# Side-chain replacements in a minibinder against a Bacteroidota MORN repeat variant

The target was a MORN repeat variant from Bacteroidota.

Target sequence: MESFLLKGENGYIKVELEQVFDFPNGTSHWGGYDVKTNIEIKSGNFKVNSSFYTSTGEIYLFYNSLKEKNNLLSGQVFYKNHEENTLITLTYDDLGHIVVEGTFSEENQFSNNLDFEFHTDQSYIKYTIKELETIVNKYGGMTGIKDK

Starting binder sequence: SEVAEQNERDFEALEAQLRGLFGNDPVLMEFLRQLRQMLRAGASSEEMHQLYLSARKRLLKKGYPESNFEQMRHAFYGFLLRVFSRR

Here is the predicted structure of the unmutated complex.
Amino acid sequence: MESFLLKGENGYIKVELEQVFDFPNGTSHWGGYDVKTNIEIKSGNFKVNSSFYTSTGEIYLFYNSLKEKNNLLSGQVFYKNHEENTLITLTYDDLGHIVVEGTFSEENQFSNNLDFEFHTDQSYIKYTIKELETIVNKYGGMTGIKDK
Amino acid sequence: SEVAEQNERDFEALEAQLRGLFGNDPVLMEFLRQLRQMLRAGASSEEMHQLYLSARKRLLKKGYPESNFEQMRHAFYGFLLRVFSRR
């Protein structure tokens, strides 16, 4: 089961690909393949254990942006899944430290959501990039794996 | 046209599937009405998707089983893929 971890000293986001639908022949409208995830978030005294839907194409775009901005040590990286209930922003400061912030909303009859923030740095993010690379190597980019 | 006729058949299959999950729920019926109008008007996938997200949010508030939403997701995203891969 593929996964990636955004880890800092005072929080983390862990995303596991619980199910990748119709791989390799049935691609997603949002690029790559449709995915159901397991997500765990810890931020301060709050914890989420839940799920959300994304695509490996959305993960691929996130990977490329994170890799680029981490190489520059500047800018912002954005993730938003197509169902718009998982939003993550990474913001690099002048020293290469990173603020991770965003929102997660439950998809049920209740109005529960978490606004999260934690800080991290390149020593953690390099491992996140490697984990994302493993996912992208297996599932490809926006068009998935074609004619391999 | 042949494309328009196939789009209508795909919509009718979607309609049957979703009515199987939610019956004649007024939120669902309004979603289906607006989606068919969008389909015939050549609306973008983003417009249809936003309509879907709005309807799903309202249906979620009613406490239907989680499996209904898993099936709705599969049916609707399959519909989008079929319609927009023809263009």

All structures were generated by a model, and the effects on binding were predicted from them rather than measured.

Round 1. Two replacements were made in binder helix 4, Leu80 to Lys and Leu81 to His. Both leucines had rested against target His29, and Leu80 also against target Trp30. The variant ranked far worse than the starting design and was dropped. It could not be placed reliably on the target. A loss of nonpolar contact may have been responsible, but the two effects were not separated.

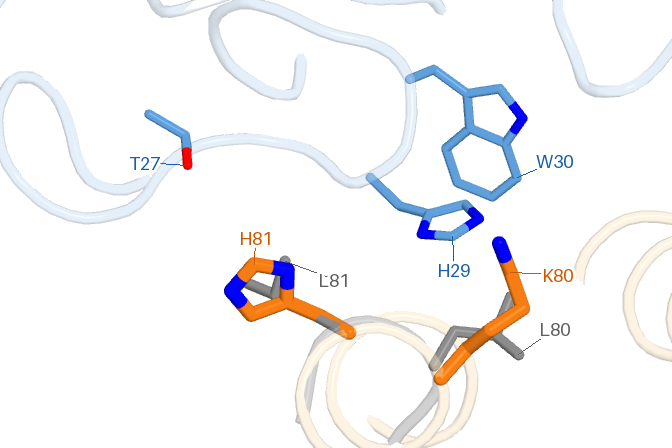
Leu80 to Lys and Leu81 to His, overlaid on the earlier pose, with old side chains gray, new ones orange and target Thr27, His29 and Trp30 blue. The close-ups each come from a single predicted structure, whose polar contacts are dashed; the description keeps to bonds found in a majority of the models.

Round 2. Gln50 to Lys in binder helix 3 was combined with His74 to Arg in helix 4. Gln50 had formed a hydrogen bond with target Glu84, while His74 had no consistent partner. This design was predicted to bind more tightly and became the best design so far. Neither new residue held a lasting contact, but binder Glu46 no longer lay close to target Glu84. Less repulsion from this acidic surface could explain the gain, although neither replacement could be credited alone.

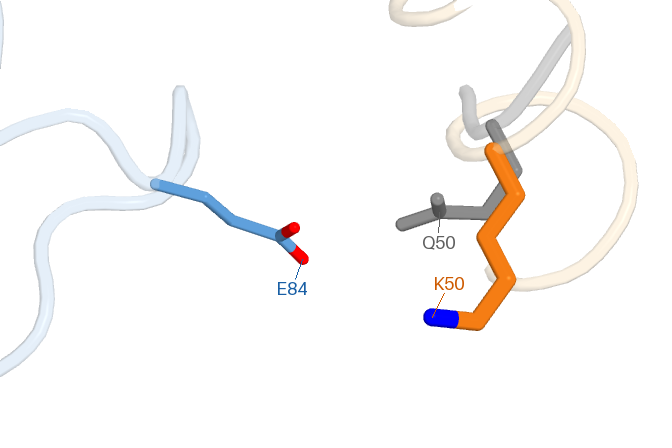
Gln50 to Lys, shown with target Glu84.

Round 3. Leu53 to Phe changed a helix 3 residue that lay against target Glu84. The variant was expected to be a much weaker binder and was discarded. Phenylalanine only grazed target Glu83 and Glu107. Binder His49 also lost its packing against target His82, and binder Arg73 its hydrogen bond to target Tyr53, suggesting that the bulky ring disturbed the surrounding fit.

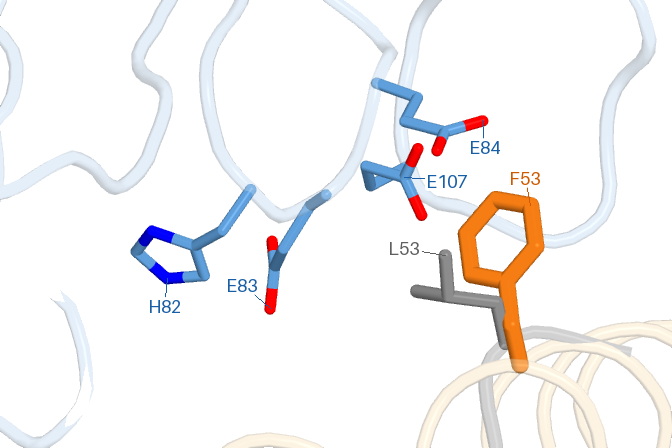
Leu53 to Phe, with target His82, Glu83, Glu84 and Glu107.

Round 4. Arg73 to Lys was tried in helix 4. The arginine had lain against target Tyr53 and Glu83, with a hydrogen bond to Tyr53 and salt bridges to Glu83 and Glu107. The replacement was predicted to be very harmful and was not kept. Lysine preserved the packing and the Glu83 bridge but lost the other two bonds, while binder Ser45 and Arg74 gained contacts with target His29 and Phe21, respectively. Arginine's longer reach and branched tip probably let it serve partners that lysine could not span.

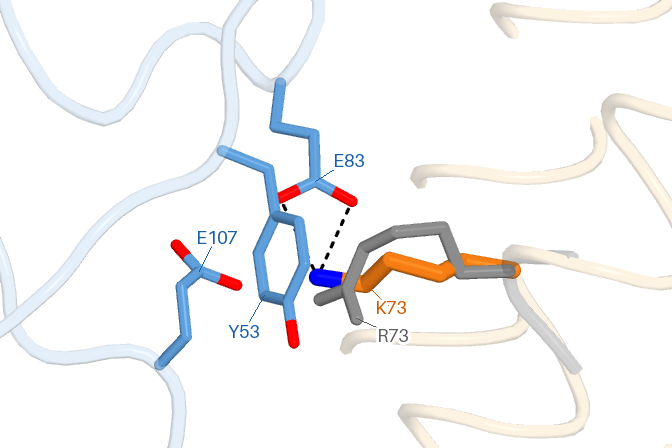
Arg73 to Lys, with target Tyr53, Glu83 and Glu107.

Round 5. Arg56 to Met replaced a helix 3 residue that touched target Glu83 and formed salt bridges with it and Glu107. The variant ranked better and became the best design so far. Methionine made only marginal contact with those glutamates, and binder Arg73 lost its hydrogen bond to target Tyr53. The contacts did not explain the gain, though the two arginines may have been competing for the same carboxylates.

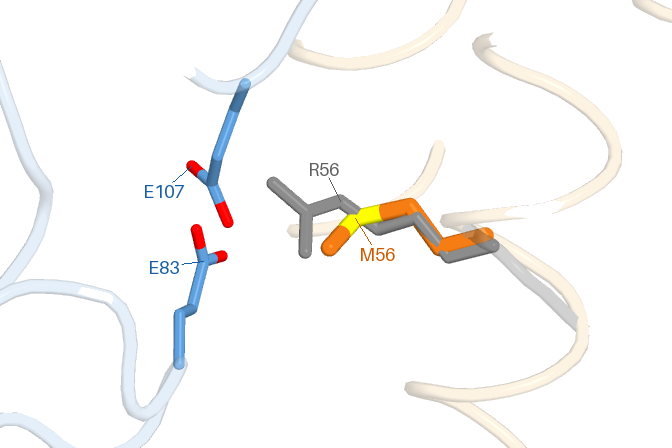
Arg56 to Met, beside target Glu83 and Glu107.

Round 6. Arg73 to Leu altered the binder residue that still touched target Tyr53 and bridged Glu83 and Glu107. The variant was predicted to bind far more weakly and was set aside. No reliable bound arrangement emerged, plausibly because a short, uncharged side chain could not pair with either glutamate.

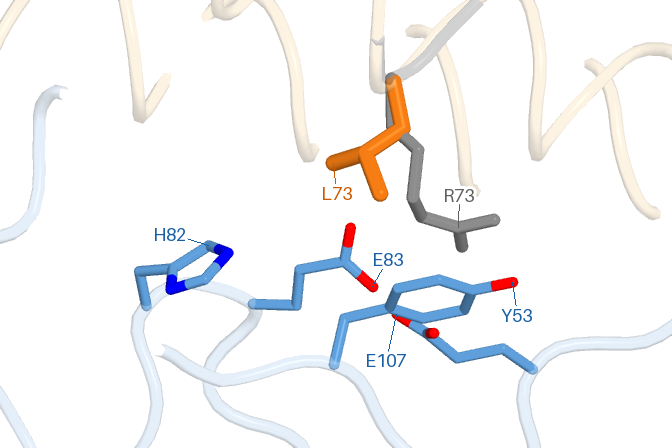
Arg73 to Leu, overlaid on the earlier pose, with target Tyr53, His82, Glu83 and Glu107.

Round 7. Arg73 to Pro replaced the same partner of target Tyr53, Glu83 and Glu107. It ranked far worse, so arginine stayed. The binder's placement was again uncertain. Proline cannot form salt bridges and, lacking a backbone amide hydrogen, may also have distorted helix 4.

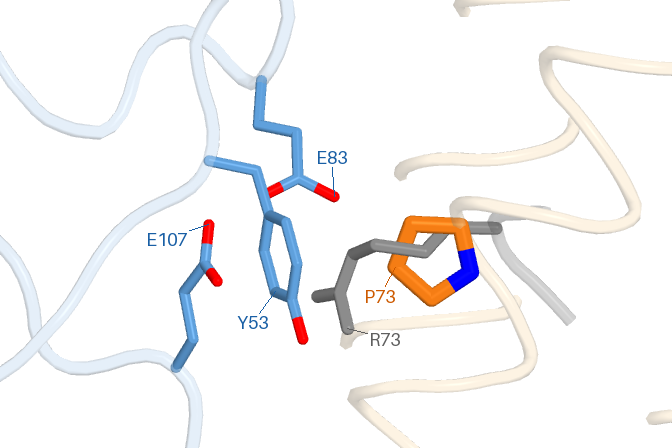
Arg73 to Pro, with target Tyr53, Glu83 and Glu107.

Round 8. His49 to Tyr in helix 3 was paired with Leu81 to Thr. His49 had contacted target Trp30 and His82, with a hydrogen bond to the His82 backbone, and Leu81 had touched target His29. The variant was expected to be a weaker binder and was dropped. Tyrosine kept the histidine's contacts, but threonine only brushed target Thr27 and His29. Binder Phe84 lost contact with target His29, and binder Tyr77 traded packing against target His82 for a hydrogen bond. Either poorer coverage of His29 or the larger ring at position 49 could have contributed.

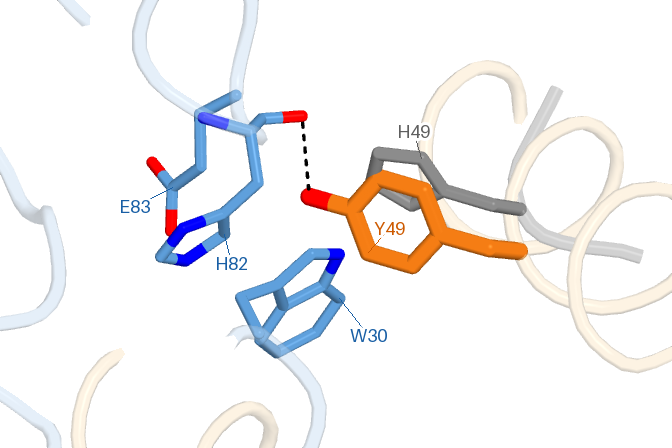
His49 to Tyr, with target Trp30, His82 and Glu83.

Round 9. His49 to Gln changed only the binder residue lying against target Trp30 and His82. It was predicted to be very harmful and was rejected. Glutamine retained the old contacts and added a hydrogen bond to Trp30. Binder Ser45 gained packing against target His29, while binder Leu53 lost it against target Glu84. These shifts did not readily account for so large a penalty.

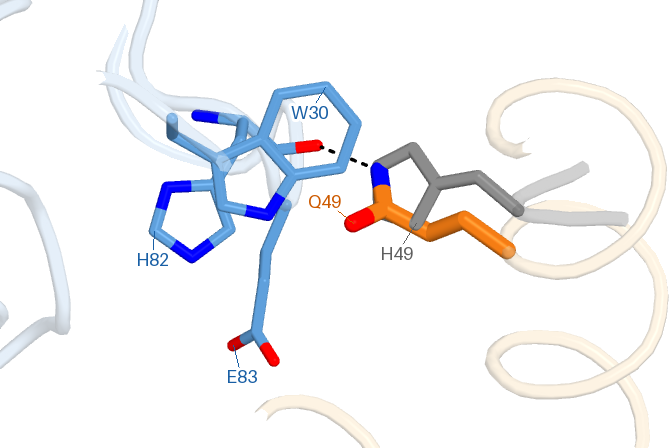
His49 to Gln, with target Trp30, His82 and Glu83.

Round 10. Leu53 to Phe was repeated in the binder now carrying Met56, where the leucine touched both target Glu83 and Glu84. The variant ranked far worse and was discarded. Phenylalanine contacted only Glu83, and binder His49 again lost its packing against target His82. The ring seemed to fit poorly with either neighbour at position 56.

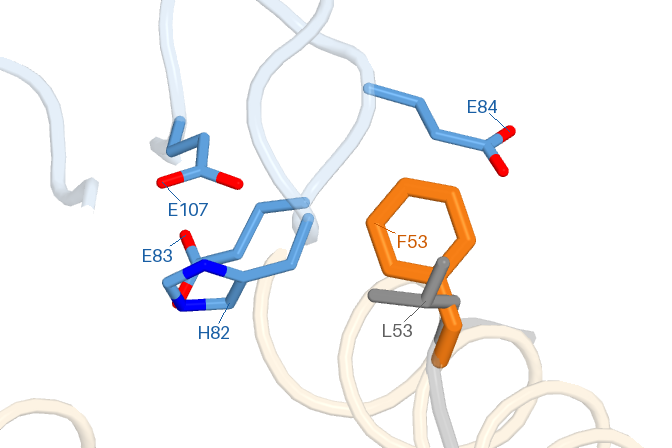
Leu53 to Phe, shown with target His82, Glu83, Glu84 and Glu107.

Round 11. His49 to Asn replaced the histidine that contacted target Trp30 and His82. This variant was expected to be a stronger binder and became the best design so far. Asparagine kept the Trp30 contact and the hydrogen bond to the His82 backbone, but not the packing against His82. Binder Ser45 settled against target His29, and binder Tyr77 lost its hydrogen bond to target Glu83. Because glutamine offers the same amide on a longer chain, asparagine's compactness was the likely advantage.

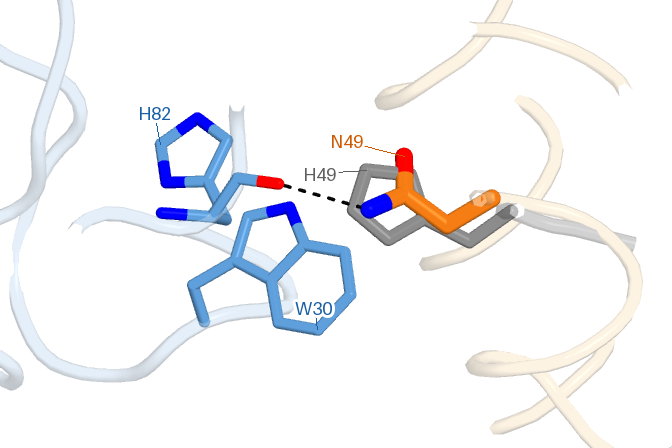
His49 to Asn, beside target Trp30 and His82.

Round 12. Ala43 to Val changed a binder loop residue with no stable target contact. It was predicted to be harmless but brought no gain and was not carried forward. Valine likewise found no partner, which probably explained the indifference.

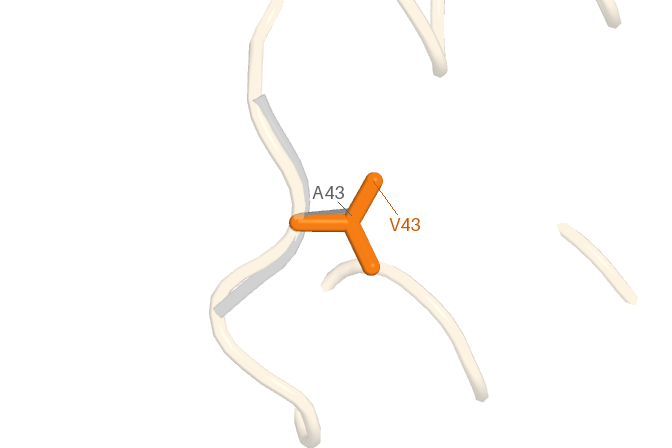
Ala43 to Val, with no target residue near enough to draw.

Round 13. Arg58 to Gln altered a helix 3 residue that did not consistently touch the target. The variant ranked about the same, and arginine was retained. Glutamine made no lasting contact either, so this charge apparently mattered little.

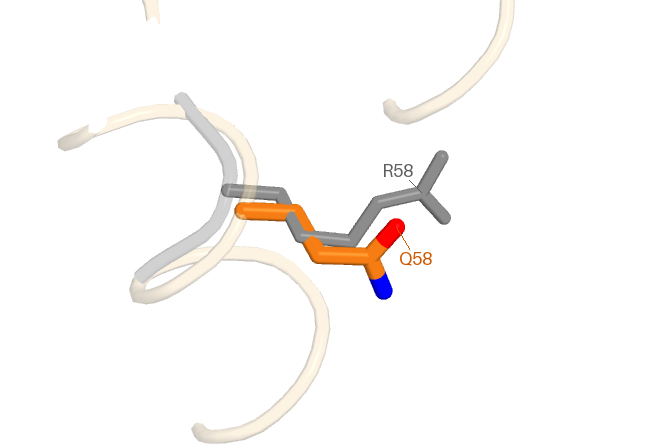
Arg58 to Gln, with no target residue close enough to show.

Round 14. Leu80 to Thr replaced one of the helix 4 residues lying against target His29. The variant was predicted to bind much more weakly and was dropped. Threonine still reached His29, but binder Ser45 lost its packing there. The smaller, more polar side chain probably covered the ring less well, and threonine is also less favorable in helices.

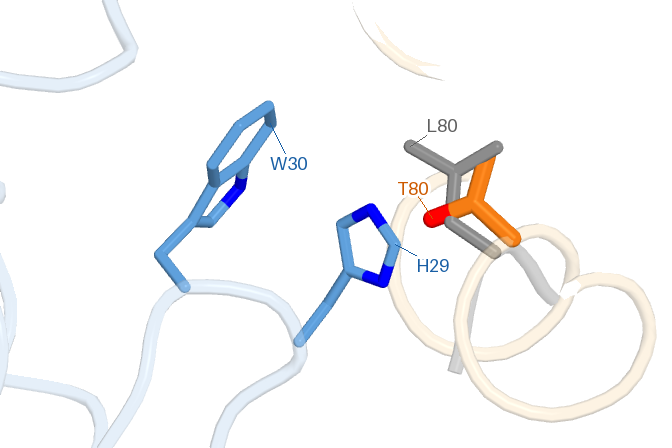
Leu80 to Thr, with target His29 and Trp30.

Round 15. Leu81 to Lys changed the adjacent binder residue, which also touched target His29. The replacement was predicted to be harmless, with no advantage, and was not adopted. Lysine lay against target His29 and Thr27 and formed hydrogen bonds with the Thr27 side chain and backbone. Its long hydrocarbon stem may have stood in for leucine.

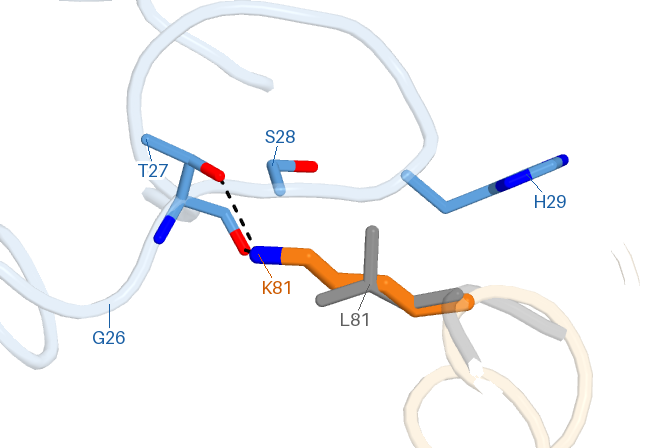
Leu81 to Lys, with target Gly26, Thr27, Ser28 and His29.

Round 16. Ser45 to Leu replaced a helix 3 residue that touched target His29 and formed a hydrogen bond with it. The variant ranked far worse and was rejected. Leucine contacted target His29 and Trp30 without that bond. Binder Leu80 lost contact with His29, although binder Tyr77 regained its hydrogen bond to target Glu83. The added bulk may have crowded the site.

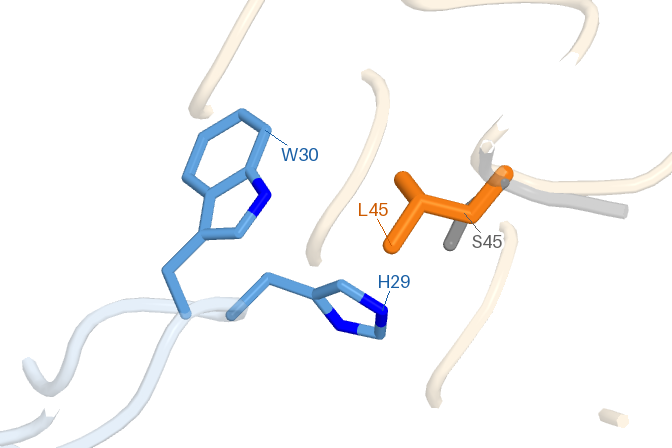
Ser45 to Leu, with target His29 and Trp30.

Round 17. Glu15 to Ser changed a helix 1 residue with no regular partner on the target. The variant was predicted to bind about as tightly and was not kept. Serine also formed no persistent contact, consistent with a position outside the interface.

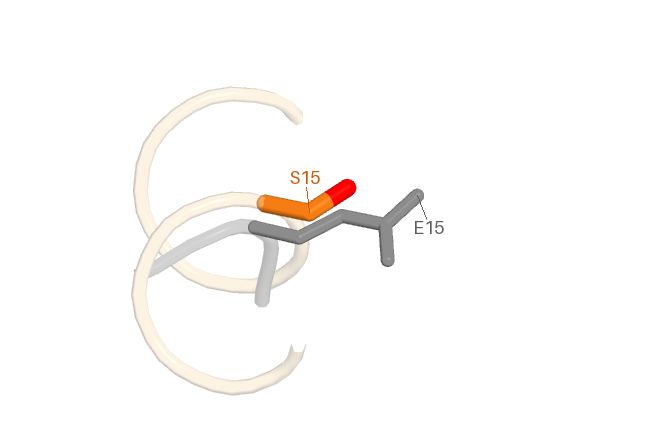
Glu15 to Ser, with no target residue within drawing range.

Round 18. Ser45 to Tyr replaced the binder serine hydrogen-bonded to target His29. The variant was expected to be a far weaker binder, and serine stayed. Like leucine, tyrosine touched target His29 and Trp30, lacked the hydrogen bond and cost binder Leu80 its His29 contact. The position appeared to need a hydroxyl on a small side chain.

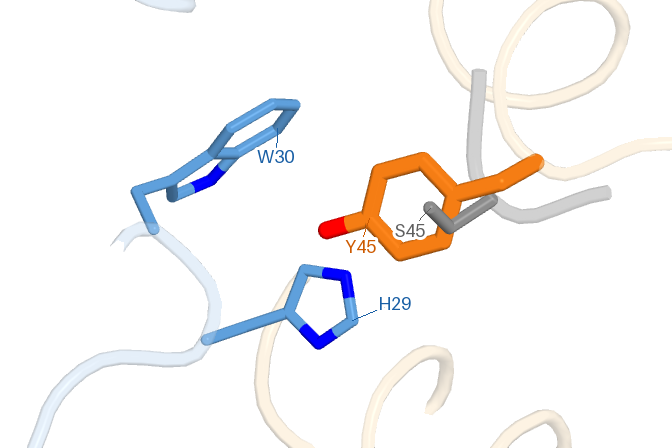
Ser45 to Tyr, beside target His29 and Trp30.

Round 19. Leu60 to Arg changed a helix 3 residue resting against target Glu107 and Asn108. The variant was predicted to bind more weakly and was dropped. Arginine kept both contacts and added a hydrogen bond to the Glu107 backbone, while binder Tyr77 gained contact with target Glu83. The contacts did not explain the decline, though partly burying a charge may have been costly.

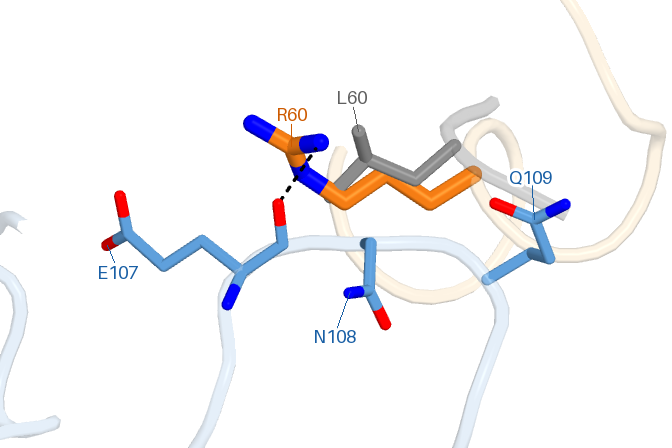
Leu60 to Arg, with target Glu107, Asn108 and Gln109.

The best design overall came from round 11 and ranked far better than the start. It carried His49 to Asn, Gln50 to Lys, Arg56 to Met and His74 to Arg, and its interface was predicted with confidence.

Final binder sequence: SEVAEQNERDFEALEAQLRGLFGNDPVLMEFLRQLRQMLRAGASSEEMNKLYLSAMKRLLKKGYPESNFEQMRRAFYGFLLRVFSRR

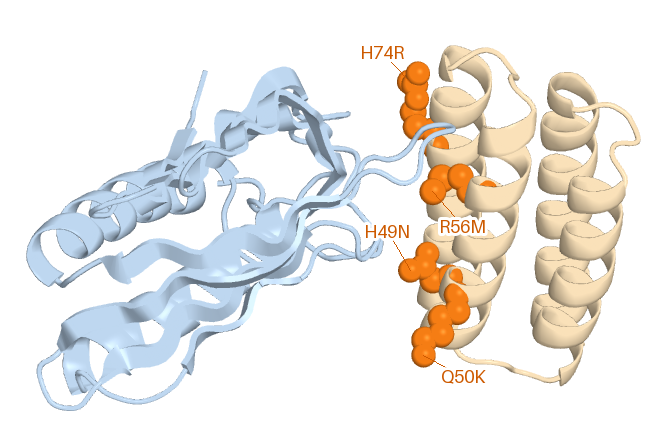
The final complex, with the target pale blue, the binder pale orange and side chains that differ from the start as orange spheres.

The predictions favored a binder that set helices 3 and 4 against the target's loops. At binder position 73 they favored arginine, which bridged target Glu83 and Glu107 and engaged Tyr53 on a strand. Around target His29, they favored a small hydrogen-bonding serine at binder position 45 and leucine at 80, with leucine or lysine at 81. Compact asparagine was preferred at 49, against target Trp30 and the His82 backbone, and leucines were preferred at 53 and 60. Binder Lys61, Tyr77 and Phe84 also made contacts but were never varied.

The predictions disfavored bulky residues at binder position 45, glutamine at 49, phenylalanine at 53, threonine at 80, and lysine, leucine or proline at 73. Despite the target's acidic surface, positive charge was not favored everywhere: binder Lys50 and Arg74 were predicted to be helpful as a pair, but methionine outranked arginine at 56, as leucine did at 60.